Biochemist: The target is a cyanobacterial Activator of Hsp90 ATPase homologue 1/2-like C-terminal domain-containing protein, or one domain of it: MPGLHTDIEIDAPRAAVWQALVHKEDWYRWNTFLFDQAPDRPFRQGHTVNLALRRLERDEKTVLNPLVTHLQPQRCLRWVAKIPGLRSEHVFQLQDIGPQRTKYSHQERLSGPLSRLFLPFIRQDERKGLRRMAQQLKRYVEYDYARERYR

The starting design is a 70-residue minibinder: HQSFNEILYQFDADLKNPALSPEEVMRNLRTAMHAYRRRQKELEGEDDDDEEADAEQEADLDEDEAELLR

In silico complex, binder last:
């Protein structure tokens, strides 16, 4: 089963991209795909967080409570969410690709006994959500980082 | 309007409902998934050319339906 994937190049250092990504309490400023439902519970390996997602911008929010399975500062965030018959894994990766330039990658893998049945119905919407977040992260971080440089 | 996750939770509930036959459960799921797909296309403004895609997804669902009922 092929996973869902997007990547984008961001003109900012990896640390700046990472701060925007993991400070989920501030996602409301830029992110229309993922929403923080419990700002006082930071990402921590082995712990759950309370989130919601919106696959299409005008869609209804869908609640999820993923378990953080891996957290490597400035490099990688992984989580797993379970829903009936399906398991969703998200992997966020940051990679230096030059001076003050970062490659942001976001992968989602859907597995579980019902994945073949349901994937064809949500695949495009989910892909659009992943891409929308990536574009919004790029815009937000590049604006914020550029503003800091000219203060 | 049902989100994708609401459809999954309803499907799980229907599977556990002794008043519903397996055929009724799958019919309910098929109806909900087609309604979901049409709503998502309306949200994106993709309407007139998607009838063929809906039929293709319906065929895929029927195939997986047979596997699930085994």
């Amino acid at each position: 089963m092929p996973g869902l994937h997007t990547d984008i190049e961001i003109d900012a250092p990896r640390a700046a991209v990472w701060q925007a990504l993991v400070h989920k309490e501030d996602w409301y400023r830029w992110n229309t795909f993922l929403f923080d439902q419990a700002p006082d519970r930071p990402f921590r390996q082995g712990h759950t967080v309370n989130l919601a997602l919106r696959r299409l911008e005008r869609d209804e929010k869908t609640v999820l409570n993923p378990l953080v399975t891996h957290l490597q500062p400035q490099r990688c965030l992984r989580w797993v969410a379970k829903i009936p018959g399906l398991r969703s894994e998200h992997v966020f990766q940051l990679q230096d690709i030059g001076p003050q330039r970062t490659k942001y990658s976001h992968q989602e893998r859907l597995s579980g006994p019902l994945s073949r049945l349901f994937l064809p119905f949500i695949r495009q919407d989910e892909r659009k959500g992943l891409r929308r977040m990536a574009q919004q992260l790029k815009r937000y971080v590049e604006y914020d980082y550029a503003r800091e440089r000219y203060r | 309007h049902q989100s994708f996750n609401e459809i999954l939770y309803q499907f799980d509930a229907d599977l556990k409902n002794p008043a519903l036959s397996p055929e009724e459960v799958m019919r309910n799921l098929r109806t909900a998934m087609h309604a979901y797909r049409r709503r998502q296309k309306e949200l994106e403004g993709e309407d007139d050319d998607d009838e063929e895609a809906d039929a293709e997804q319906e065929a895929d669902l029927d195939e997986d339906e047979a596997e699930l009922l085994r």

What does the site look like?

Structural biologist: The target offers a hydrophobic patch, including Ile83, Leu86, Leu114, Leu117, Phe118, Phe121 and Ile122, bordered by charged residues such as Arg58, Asp59, Arg116, Asp125 and Lys128. Every structure and outcome here is computed, not measured. The starting design, our first parent sequence, cannot be placed on the target with confidence.

Biochemist: What is the expected outcome of R37W relative to the parent sequence?

Structural biologist: Binding is likely impaired, so Arg37 stays. The substitution replaces a positive charge on binder helix 2 with a bulky aromatic ring. Neither version docks reliably, so contacts cannot explain the loss.

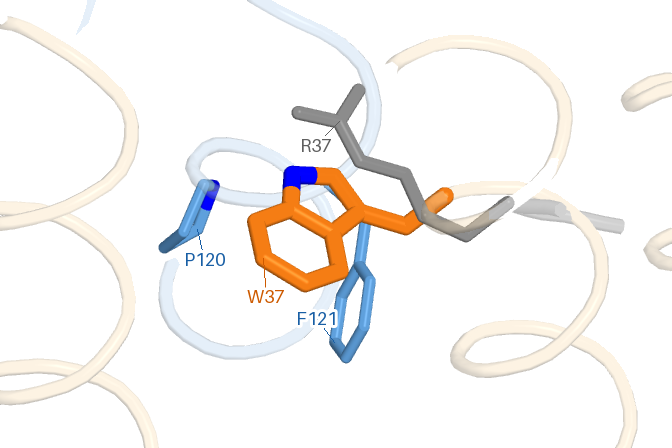
R37W is shown with target Pro120 and Phe121, with the old side chain gray, the new one orange and target residues blue. Throughout, dashed lines are the polar contacts of just the one model drawn; the discussion ignores those that don't recur across predictions.

Biochemist: Does Q40R reduce the binder's affinity?

Structural biologist: No, predicted affinity stays about level, and the parent sequence stands. A neutral amide on helix 2 becomes a longer, positive side chain, but the binder's placement remains uncertain.

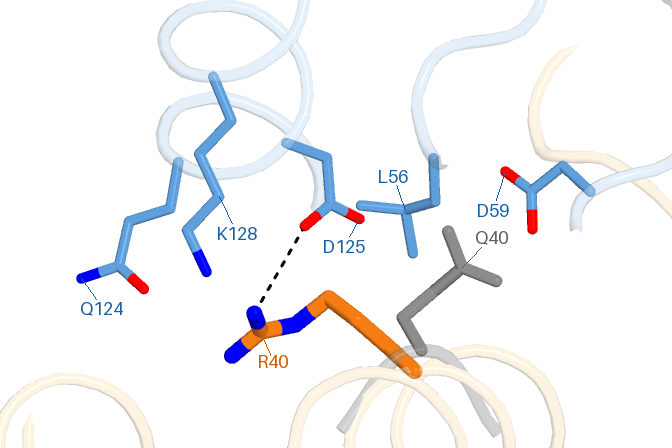
Q40R is shown with target Leu56, Asp59, Gln124, Asp125 and Lys128.

Biochemist: Can you tell me whether Q57D improves or worsens binding?

Structural biologist: Neither; it looks neutral in the prediction and is not kept. Aspartate shortens this helix 3 side chain and adds a negative charge, without settling how the binder sits.

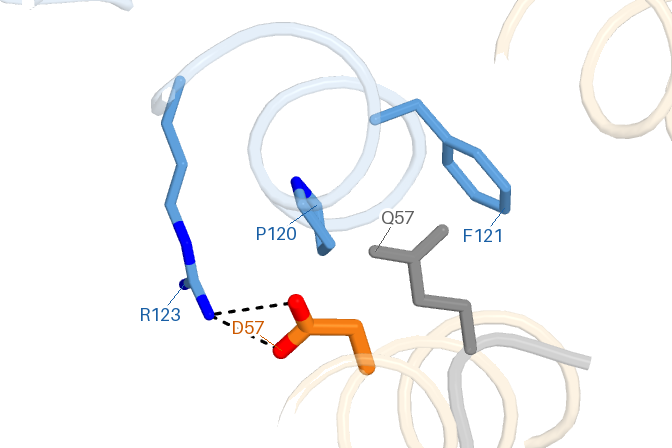
Q57D is shown with target Pro120, Phe121 and Arg123.

Biochemist: Does the F4E+Q40K mutant gain or lose affinity?

Structural biologist: It loses predicted affinity and is dropped. Helix 1 trades an aromatic ring for a carboxylate, while helix 2 gains a lysine. Removing hydrophobic surface could be costly, but there is no dependable complex to inspect, and neither substitution is isolated.

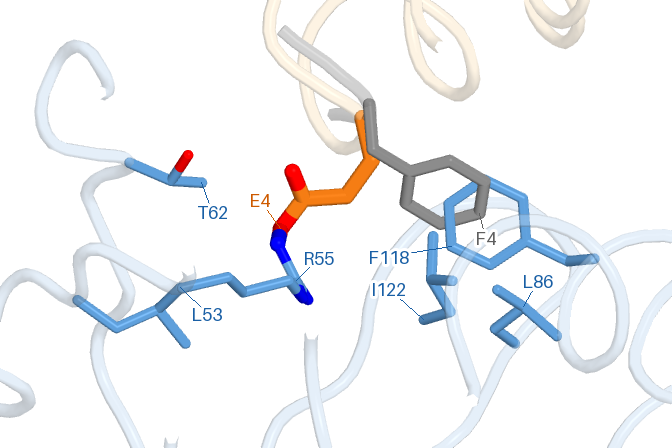
F4E is shown with target Leu53, Arg55, Thr62, Leu86, Phe118 and Ile122.

Biochemist: How is L8A+Q40R expected to compare with the parent sequence?

Structural biologist: It is likely comparable, and is not adopted. Since Q40R alone also looks neutral, trimming Leu8 on binder helix 1 seems to matter little while the binding mode is undefined.

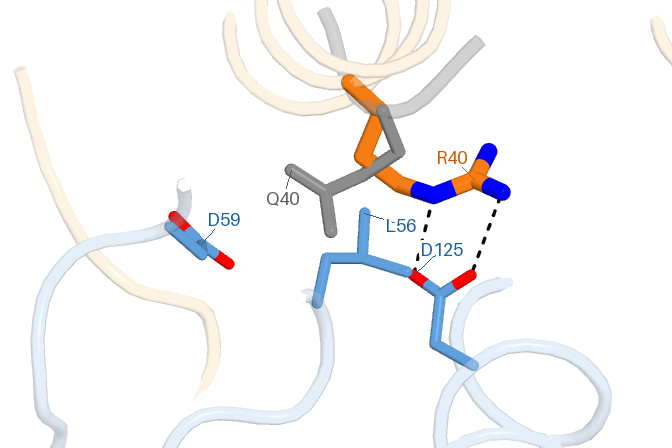
Q40R is shown with target Leu56, Asp59 and Asp125.

Biochemist: Does Y9Q weaken binding?

Structural biologist: No, modelled binding is about the same, and Tyr9 stays. Exchanging this helix 1 ring for an amide leaves the binder without a clear position on the target.

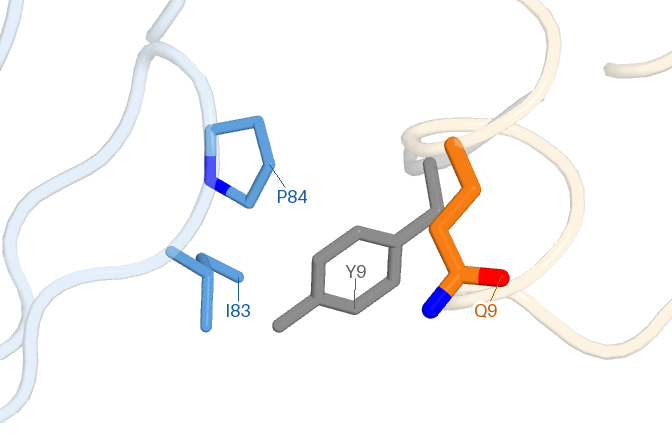
Y9Q is shown with target Ile83 and Pro84.

Biochemist: Does F11V help or hurt?

Structural biologist: Neither, by prediction, so Phe11 stays. Valine keeps this helix 1 position hydrophobic but makes it smaller. Both complexes are too uncertain for their contacts to be compared.

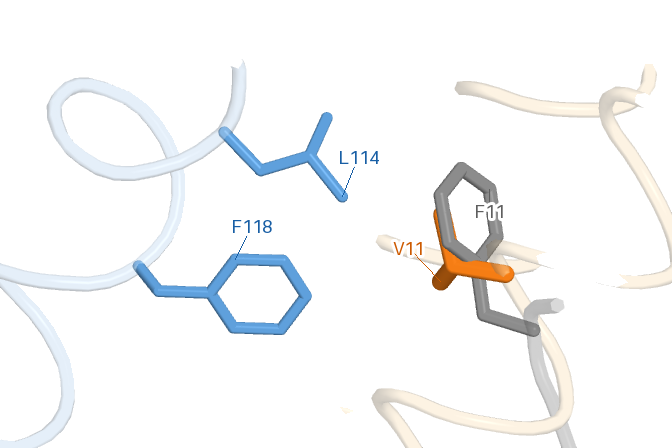
F11V is shown with target Leu114 and Phe118.

Biochemist: Does E44R gain or lose affinity against the parent sequence?

Structural biologist: It gains a great deal of predicted affinity and becomes the parent sequence. The binder now docks convincingly. Its Arg44, on helix 2, lies against target Leu56, Gln124 and Asp125 and forms a salt bridge with Asp125. Glutamate may have repelled that aspartate, and reversing the charge apparently outweighs having the target's positive Lys128 nearby.

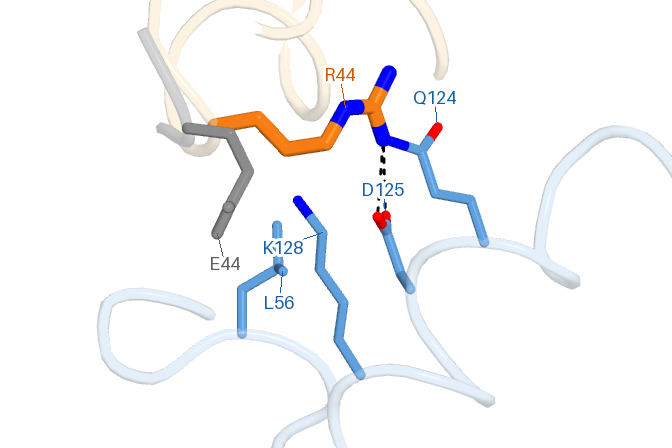
E44R is shown with target Leu56, Gln124, Asp125 and Lys128.

Biochemist: What outcome is expected for F4Y+L61I?

Structural biologist: Binding is likely much impaired, and neither substitution is kept. In the parent sequence, Phe4 nestles against target Leu86, Phe118 and Ile122, while Leu61 on helix 3 meets target Leu117 and Phe121. The mutant no longer docks reliably. Tyrosine may push a hydroxyl into a nonpolar patch, or isoleucine's branching near the backbone may spoil the fit; the two effects cannot be separated.

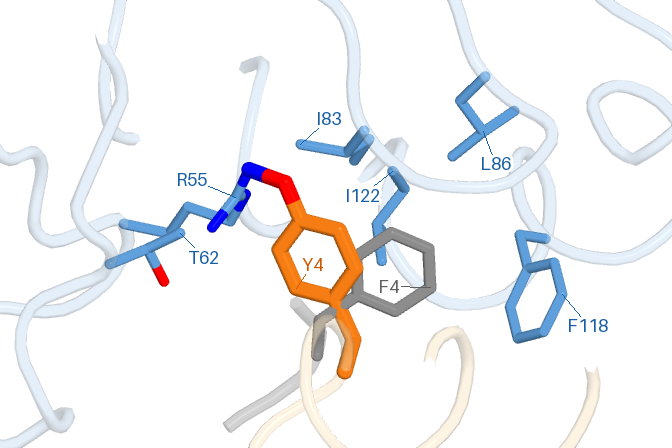
F4Y is shown with target Arg55, Thr62, Ile83, Leu86, Phe118 and Ile122.

Biochemist: Does F4L+L43W reduce affinity?

Structural biologist: Yes, the predicted drop is large, so the parent sequence stands. Binder Leu4 still touches target Phe118 and Ile122 but no longer reaches Leu86. On helix 2, Trp43 keeps leucine's contacts with target Arg58 and Asp59 but loses Leu56. Poorer hydrophobic packing at either position may be responsible, and a new salt bridge from binder Glu63 to target Arg116 does not make up the difference.

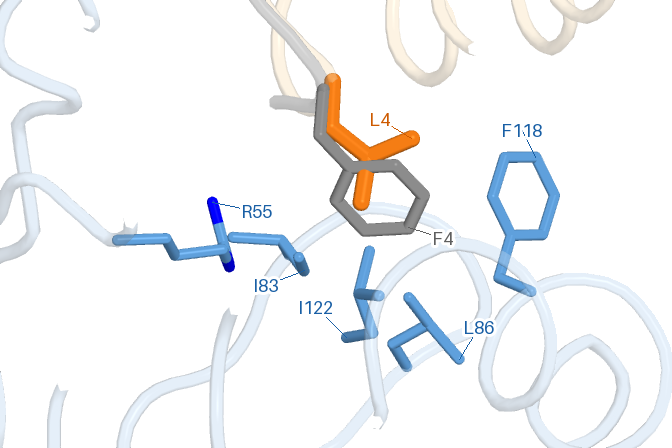
F4L is shown with target Arg55, Ile83, Leu86, Phe118 and Ile122.

Biochemist: Does L43F alone improve or worsen binding?

Structural biologist: Neither; it is predicted to be neutral, and Leu43 stays. Phenylalanine also keeps target Arg58 and Asp59 and loses Leu56, while binder Ser3 gains a hydrogen bond to target Thr62. Losing that Leu56 contact therefore need not be costly. This casts suspicion on F4L in the previous mutant, although tryptophan's extra bulk could also be the cause.

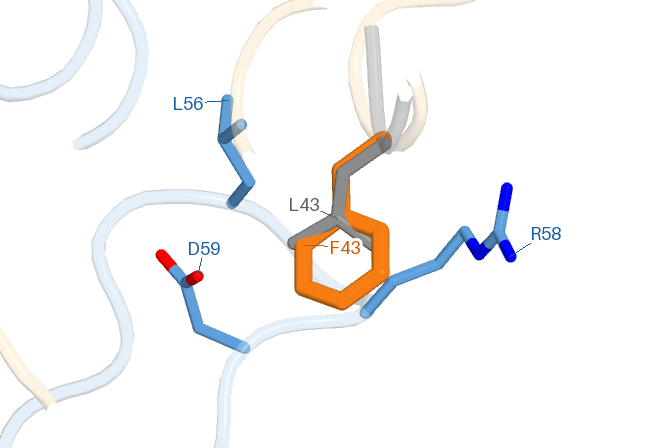
L43F is shown with target Leu56, Arg58 and Asp59.

Biochemist: Does Q40R+L61F gain or lose affinity?

Structural biologist: It loses computed affinity and is set aside. Binder Gln40 hydrogen-bonds to both target Asp59 and Asp125, whereas Arg40 engages only Asp125, through a salt bridge. Binder Phe61 touches target Leu117 and Phe121, as leucine does. Elsewhere, binder Arg37 reaches target Phe121 and binder Asp50 pairs with target Lys128, but binder Arg44 stops resting against Asp125. Arg40 and Arg44 may compete for one aspartate, or Phe61 may fit less well. Q40R looks neutral only in designs lacking Arg44, so that cannot decide between them.

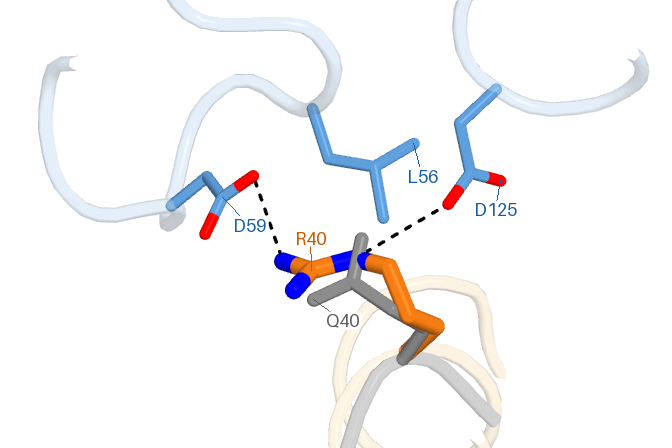
Q40R is shown with target Leu56, Asp59 and Asp125.

Biochemist: What should we expect from R39M+L43Y?

Structural biologist: Binding is likely far weaker, so both helix 2 substitutions are discarded. In the parent sequence, Arg39 only grazes target Arg58, and Leu43 sits against target Leu56, Arg58 and Asp59. The mutant has no trustworthy placement. Since phenylalanine is tolerated at 43, a ring alone is an unlikely cause. Tyrosine's hydroxyl or the lost positive charge might matter, but the contacts do not say which.

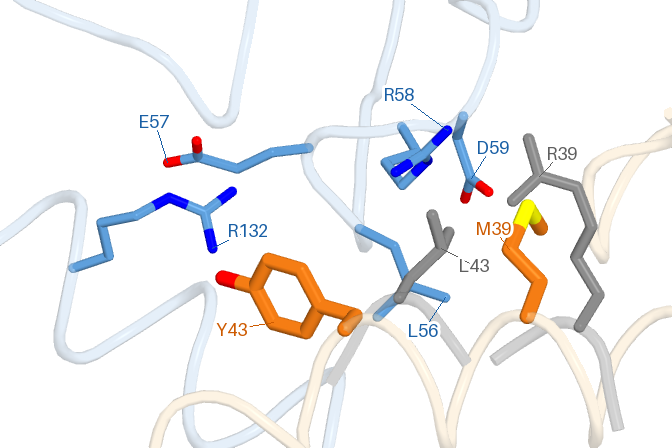
R39M+L43Y is shown with target Leu56, Glu57, Arg58, Asp59 and Arg132.

Biochemist: Does D64F reduce affinity?

Structural biologist: No, it raises predicted affinity and joins E44R in the parent sequence. Asp64, on binder helix 3, forms a salt bridge with target Arg116 and touches Leu117. Phenylalanine gives up the bridge but lies against both target Leu114 and Leu117. Covering those leucines is plausibly worth more than an ion pair that must compete with water.

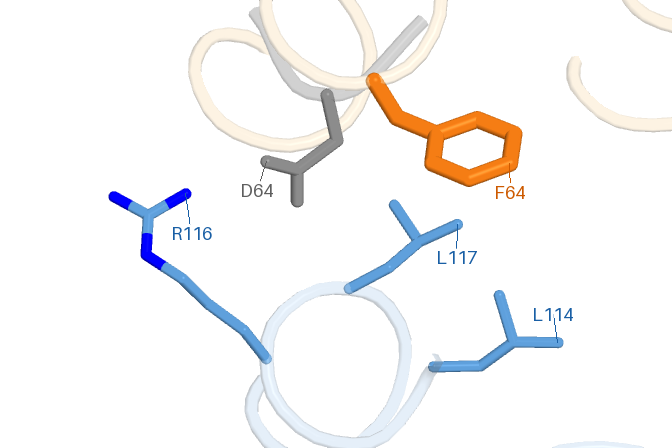
D64F is shown with target Leu114, Arg116 and Leu117.

Biochemist: Is binding better or worse with D12E?

Structural biologist: Neither; the prediction is about the same, and Asp12 stays. Either acid on helix 1 rests against target Pro84. Binder Leu8 also reaches Pro84 in this mutant, but lengthening the acid brings no evident benefit.

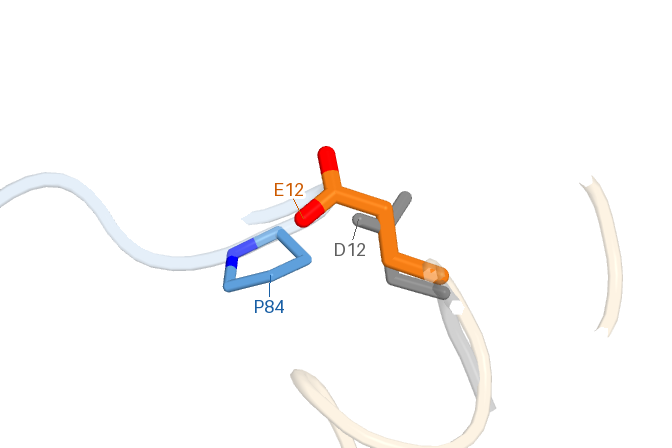
D12E is shown with target Pro84.

Biochemist: Does L8V+D60A gain or lose affinity?

Structural biologist: It makes a large predicted gain, and both substitutions are kept. On helix 1, Val8 retains leucine's contacts with target Ile83, Leu86 and Phe118. On helix 3, Ala60 gives up aspartate's salt bridge with target Arg116 and touches Leu117 instead. Binder Phe11 and Leu29 now reach Leu117 too, and binder Glu56 meets target Pro120. Smaller side chains may let the helices settle closer to the hydrophobic patch, though neither substitution can be credited alone.

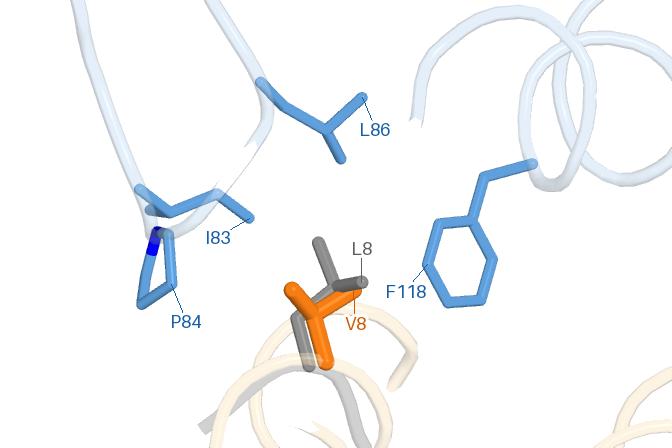
L8V is shown with target Ile83, Pro84, Leu86 and Phe118.

Biochemist: Which design comes out best overall?

Structural biologist: L8V+E44R+D60A+F64's parent substitution D64F together give a confidently modelled interface and far better predicted binding than the start. The sequence is: HQSFNEIVYQFDADLKNPALSPEEVMRNLRTAMHAYRRRQKELRGEDDDDEEADAEQEAALDEFEAELLR

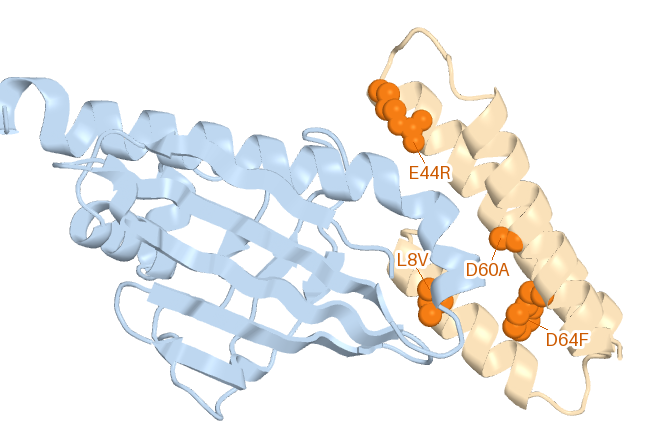
The whole final complex is shown with the target pale blue, the binder pale orange and the side chains that differ from the start as orange spheres.

Biochemist: So what does this target want from a binder?

Structural biologist: The predictions favor broad hydrophobic coverage. On binder helix 1, Phe4, Val8 and Phe11 surround target Phe118, while binder Tyr9 covers target Ile83 and Pro84. Helix 2 contributes Leu29, Met33 and Tyr36. On helix 3, small Ala60, aliphatic Leu61 and aromatic Phe64 converge on target Leu117.

At the rim, they favor complementary polar groups: an arginine at binder position 44 for target Asp125, and a glutamine at 40 linking target Asp59 and Asp125. Position 43 accepts leucine or phenylalanine. In the final design, binder Arg39, Glu46, Glu56 and Glu63 also pair with target Asp59, Lys128, Arg123 and Arg116, respectively.

They disfavor glutamate at 44 and, in the starting background, tryptophan at 37. Replacing Phe4 or Leu61 looks risky, although that evidence comes only from double mutants. Nor do they reward keeping every salt bridge: beside target Leu117, the favored design has nonpolar side chains at binder positions 60 and 64 in place of aspartates.